Mutations in a helical minibinder against a Martelella MerR family regulator

The target, a MerR family DNA-binding transcriptional regulator from Martelella: MNKKYYSITELTREFDVSTRTLRFYEDEGLLQPERRGRTRLYGEYERRLIKDILRSRRIGLTIAEIREVLDLLKRPPSEIDQLKTSLKMIETRRNDLRQKRRDIDDILQELDNAEETFLTRLAEIGVGT

The starting binder, 75 residues long: MSEEEELEKALKSLKRYRKKSPKFFQAILGILLSRGDSKAIKELIEFYKEAEKEINEAIEEVEKELKEVKEKKKQ

The site combines a hydrophobic patch (target Ile59, Leu61, Val69, Leu70 and Leu73) with a largely charged helix (target Glu44 to Arg55), flanked by the target's N-terminal loop and the helix bearing its Met89. The binder meets it with two helices. All structures and binding outcomes here come from computation, not experiment. Each mutant is made from the template, meaning the best binder so far.

Glu6Gln + Phe24Val is predicted to impair binding greatly. In the template, Glu6 lies against target Lys4, and Phe24 nestles among target Asp52, Val69, Leu70 and Leu73. The mutant cannot be placed reliably. Valine may be too short for this pocket, though the two mutations are not separated.

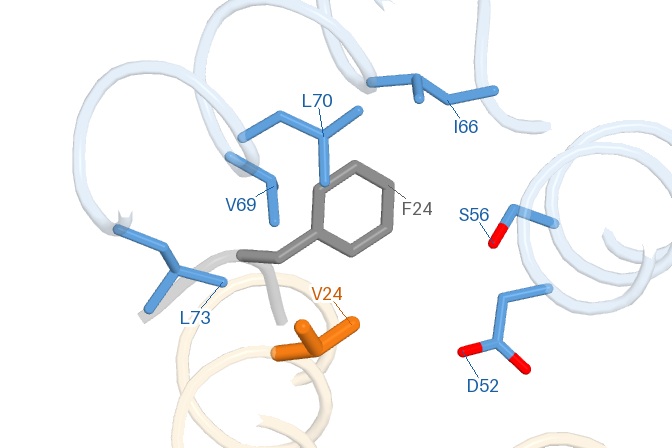
Phe24Val, with the old side chain in gray, the new in orange, and target residues including Val69, Leu70 and Leu73 in blue. Each close-up shows one of several predicted models, with close polar atoms joined by dashes; only those that persist from model to model count as bonds in the text.

Phe24Leu + Leu32Tyr + Ala40Pro + Ala51Arg is far inferior by the score. Leu32 originally touches target Leu61, while Ala40 and Ala51 graze target Ile59 and Arg55. No dependable complex emerges, so the cause is uncertain, but proline could disturb the binder's second helix.

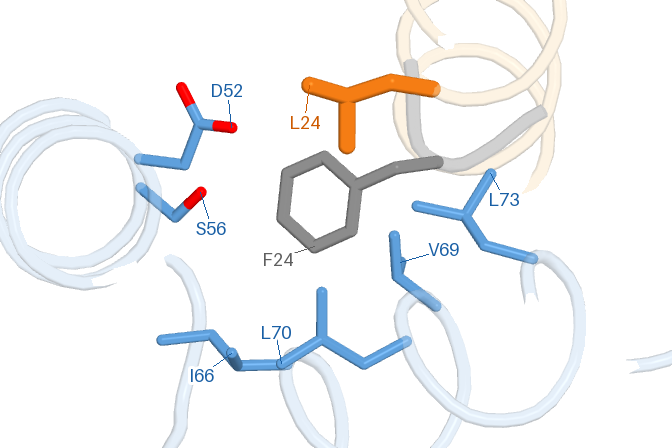
Phe24Leu among target Asp52, Val69, Leu70 and Leu73.

Lys9Tyr + Phe24Lys is computed to be strongly unfavorable. It removes a positive charge near target Lys4 but puts one at the hydrophobic pocket, and the binding mode becomes uncertain. The cost of burying lysine is a plausible cause.

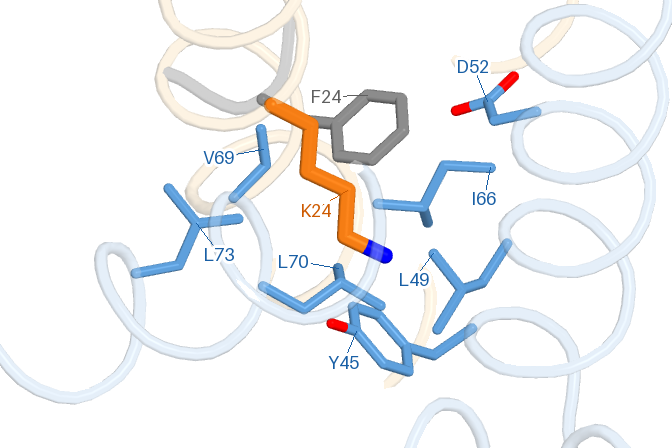
Phe24Lys laid onto the template's pose, near target Leu49, Val69 and Leu73.

Met1Val + Tyr17Phe + Ala40Val + Ile55Val is predicted to diminish binding sharply. Tyr17 rests on target Tyr45 and Arg48 and hydrogen bonds to target Asp52, while Ile55 also meets that arginine. Losing the hydroxyl may matter, but with several changes and no trustworthy pose, this remains a guess.

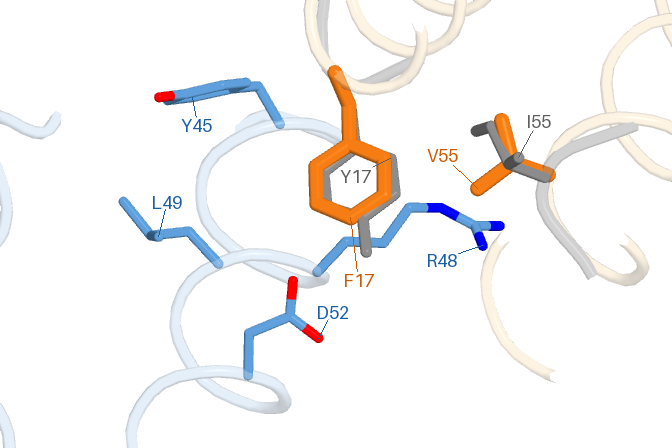
Tyr17Phe and Ile55Val laid onto the template's pose, beside target Tyr45, Arg48 and Asp52.

Arg16Lys + Ile55Asp is inferior by the score. Lys16 stays against target Tyr45 but drops the salt bridge to target Glu46, and Asp55 trades packing on target Arg48 for a salt bridge. Binder Ser13 also loses its hydrogen bonds to the target backbone. The new charge pair apparently fails to repay these losses.

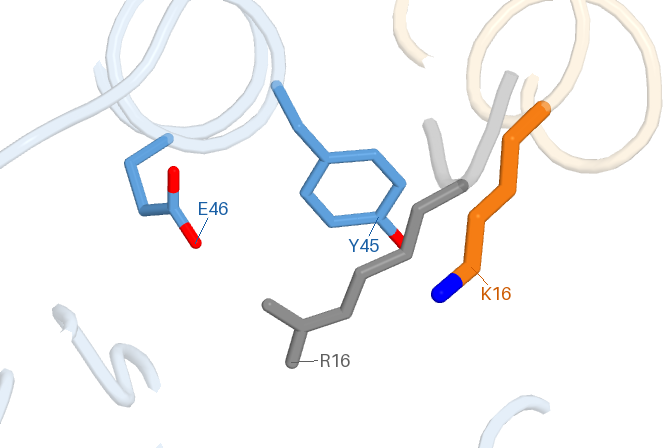
Arg16Lys beside target Tyr45 and Glu46.

Phe47Tyr is predicted to improve binding and becomes the template. On the binder's second helix, phenylalanine lies against target Arg55 and Ile59. Tyrosine instead lies along target Lys51, Asp52 and Arg55, hydrogen bonding to the backbone of the first two and to the aspartate side chain. A ring with a polar tip seems to suit this charged helix, even though binder Glu50 loses its salt bridge to target Arg55.

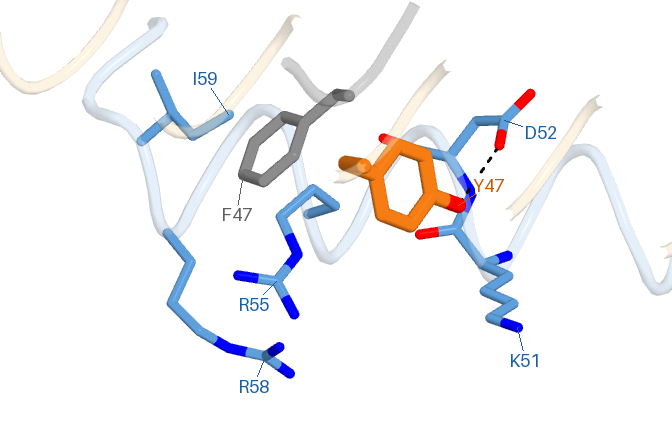
Phe47Tyr with target Lys51, Asp52, Arg55 and Ile59.

Glu54Pro is computed to be highly unfavorable. It removes the salt bridge to target Lys51 and leaves no reliable bound arrangement. Proline lacks a backbone amide hydrogen and probably distorts the second helix.

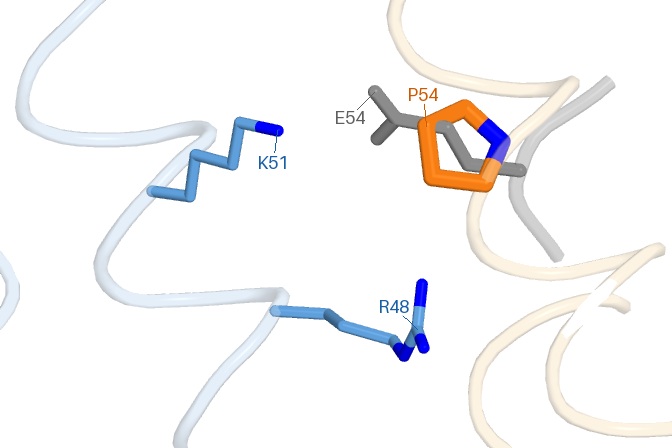
Glu54Pro laid onto the template's pose, near target Arg48 and Lys51.

Lys23Ile + Gln26Arg is predicted to boost binding, and both mutations carry forward. On the first helix, Ile23 keeps the contact with target Leu73 and adds target Pro76 and Gln82, bonding to the latter through its backbone. Where Gln26 has no steady partner, Arg26 hydrogen bonds to target Gln82 and touches target Leu83. Binder Leu33, Gly36 and Ser38 also engage target Arg93, so the gain may reflect a wider interface.

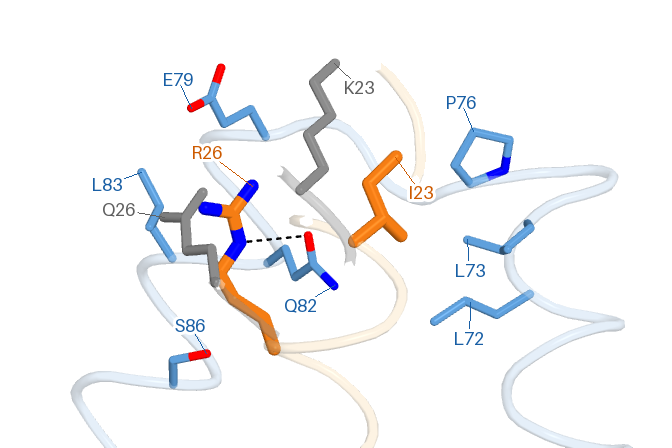
Lys23Ile and Gln26Arg facing target Leu73, Pro76, Gln82 and Leu83.

Val62Thr is about level by the score, and the template stays. Contact with target Asn2 fades, suggesting that this peripheral packing contributes little.

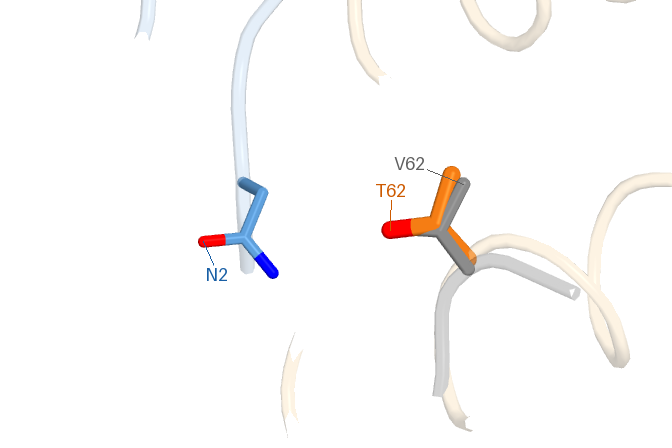
Val62Thr beside target Asn2.

Ser38Thr leaves predicted binding essentially unchanged and is not kept. The hydrogen bond to target Arg93 disappears, as does binder Ile23's packing against target Gln82, so neither appears essential.

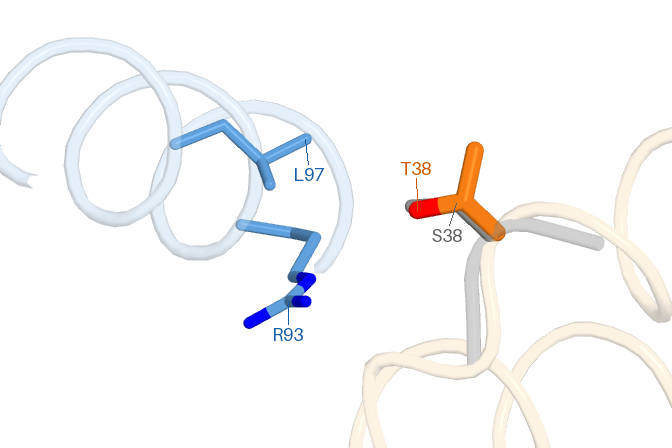
Ser38Thr near target Arg93 and Leu97.

Ala10Trp + Ile23Val + Leu32Tyr + Glu43Met is predicted to impair binding. Trp10 reaches target Lys3, Val23 adds target Leu72, and Tyr32 bonds to the backbone of target Ile59. Against this, Met43 largely lets go of that isoleucine, and binder Met1, Ser13 and Tyr47 each give up some contact. The mixed changes single out no culprit.

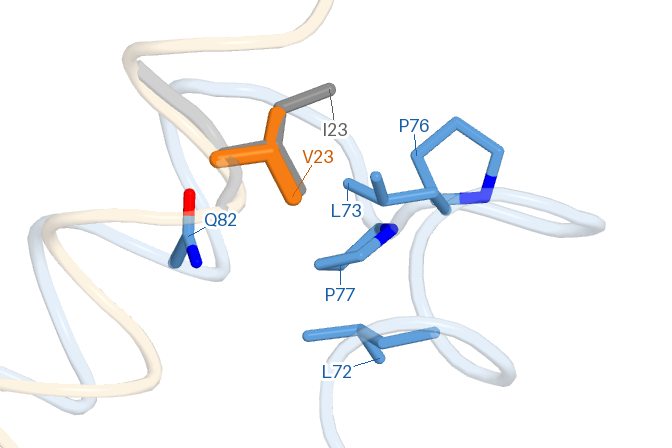
Ile23Val among target Leu72, Leu73, Pro76 and Gln82.

Arg26Lys is computed to be roughly neutral, and arginine stays. Lysine loses steady contact with target Gln82 and Leu83, and packing by binder Ile23 and Leu33 thins. The contacts do not explain why this costs so little.

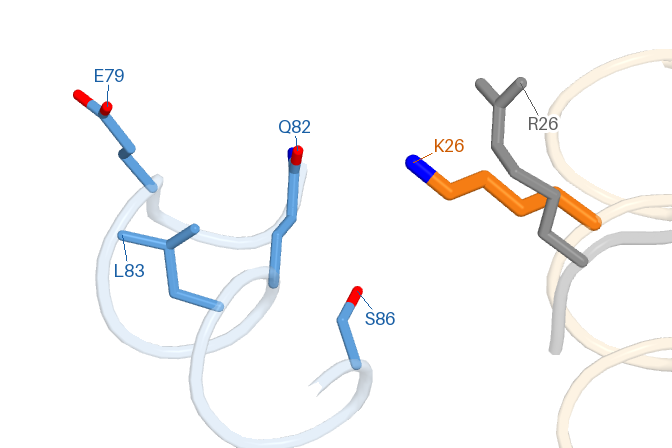
Arg26Lys near target Glu79, Gln82 and Leu83.

Ala10Ile + Lys20Ala + Ile28Val + Gly30Gln is superior by the score and becomes the template. Ile10 settles against target Asn2, Lys3 and Lys4, a loop that alanine only brushes. Gln30 spans space that glycine leaves empty, touching target Thr85 and Met89 and hydrogen bonding to target Ser86 and the Gln82 backbone. Ala20 gives up target Tyr45 and swaps a bond to the backbone of target Leu73 for packing, while Val28 retains target Leu61 and Val69. The larger side chains at 10 and 30 are plausible contributors, but neither is tested alone.

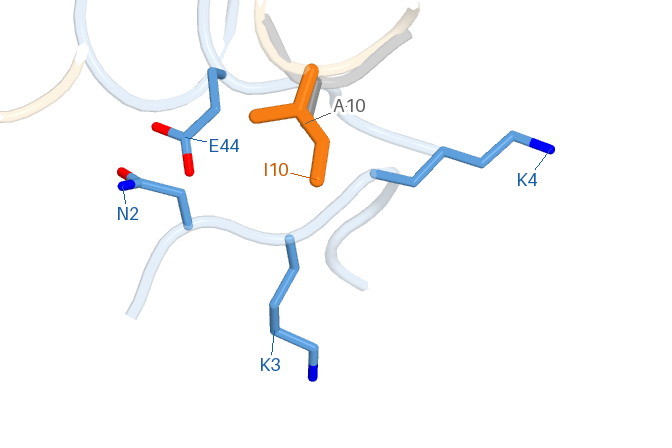
Ala10Ile with target Asn2, Lys3, Lys4 and Glu44.

Leu14Lys + Glu54Asp makes little difference to predicted binding and is set aside. Leu14 touches target Glu44 and Arg48; lysine pairs with the former but sits near the like charge of the latter, effects that may cancel. Asp54 shifts its salt bridge from target Lys51 to Arg48.

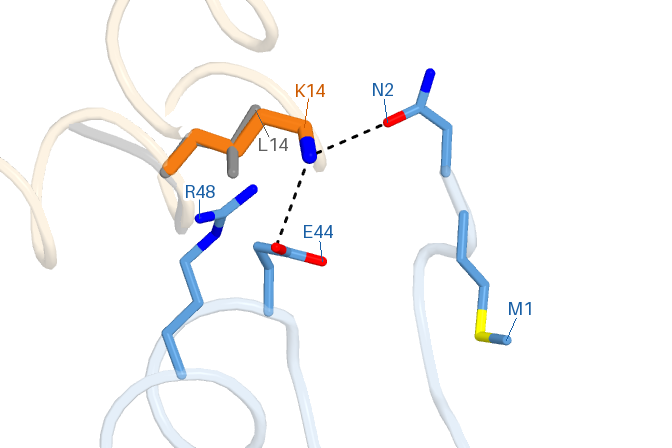
Leu14Lys near target Asn2, Glu44 and Arg48.

Ser34Trp + Ala58Tyr roughly ties by the score and is not adopted. Trp34, like serine, only skims target Met89. Tyr58 makes fuller contact than alanine with target Asn2 and Arg48, but bulk at these edges seems to earn little.

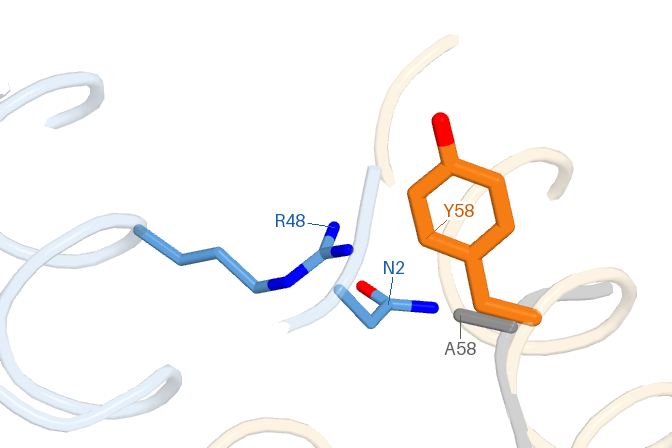
Ala58Tyr beside target Asn2 and Arg48.

Leu14Ile + Ala20His + Phe24Leu + Tyr47Gln is computed to be about neutral, leaving the template in place. Leu24 holds target Val69, Leu70 and Leu73 but releases Leu49 and Asp52, and Gln47 retains only target Arg55. New interactions, including a hydrogen bond from His20 to target Tyr45, may compensate. In this setting, neither position 24 nor 47 has to be aromatic.

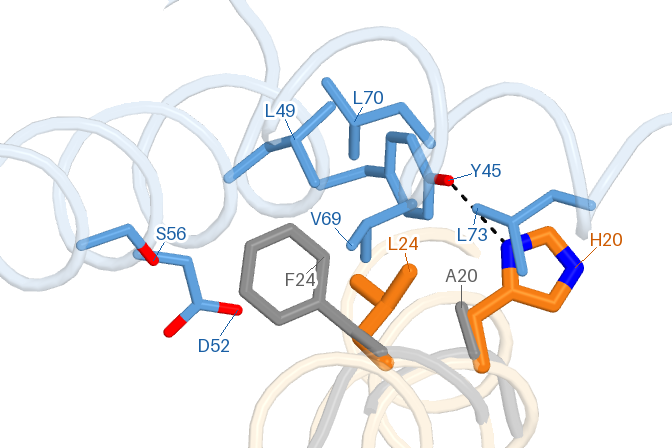
Phe24Leu and Ala20His with target Tyr45, Val69, Leu70 and Leu73.

Arg26Leu + Ser34Ala + Arg35Lys + Ile55Thr is predicted to bind about as well as the template, which stays. Leu26 still touches target Gln82 and Leu83 without a hydrogen bond. Lys35 keeps the salt bridge to target Glu65 but loses the bond to target Gly60, and Thr55 replaces packing on target Arg48 with a hydrogen bond. Broader packing by binder Ile23 may offset the losses.

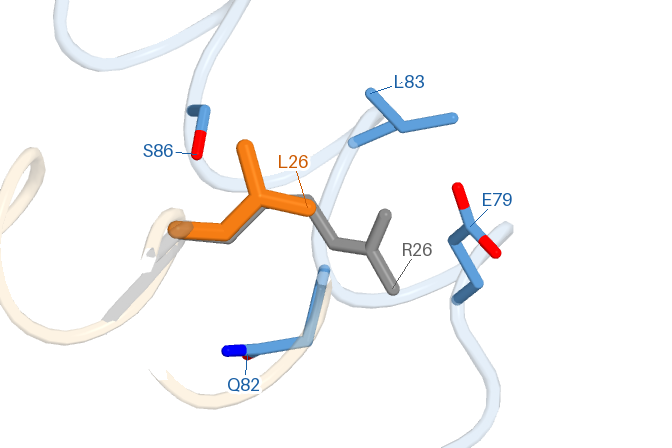
Arg26Leu facing target Gln82, Leu83 and Ser86.

Lys9Trp is comparable by the score and is not carried forward. Tryptophan stays against target Lys4 and Tyr5 and adds target Gly43 but loses the hydrogen bond to that tyrosine, apparently an even trade.

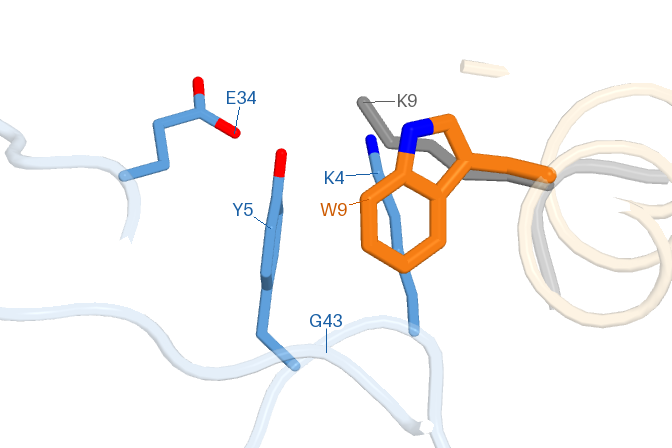
Lys9Trp near target Lys4, Tyr5 and Gly43.

The best design, far superior to the start by the score, carries Ala10Ile + Lys20Ala + Lys23Ile + Gln26Arg + Ile28Val + Gly30Gln + Phe47Tyr: MSEEEELEKILKSLKRYRKASPIFFRAVLQILLSRGDSKAIKELIEYYKEAEKEINEAIEEVEKELKEVKEKKKQ

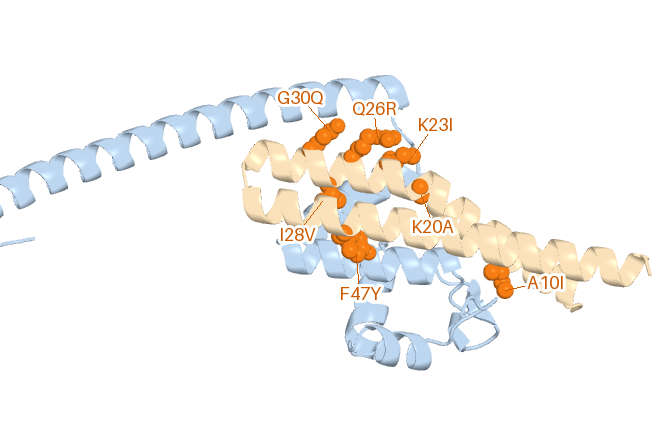
The final complex, with the target in pale blue, the binder in pale orange and side chains that differ from the start as orange spheres.

Against this target, the predictions favor a nonpolar center with polar partners around it. Binder position 24 suits a sizable hydrophobic side chain, phenylalanine or in some settings leucine, with Val28 and Leu32 covering the rest of the patch. Along the target's charged helix, the favored binder bonds to target Asp52 through Tyr17 and Tyr47, the latter being the only gain traced to a single mutation, and pairs charges through Arg16 and Glu54. Combinations that widen the interface also score well, with isoleucine at 10 and 23 against the target's loops and glutamine at 30 toward target Ser86. Binder positions 9, 26, 38 and 62 tolerate the single substitutions tried on later templates.

The predictions argue most clearly against proline within the second helix. More tentatively, since these come in combinations, they disfavor a short or charged residue at 24, removal of the hydroxyl at 17, and loss of the salt bridge at 16. Extra aromatic bulk at the rim brings no predicted benefit.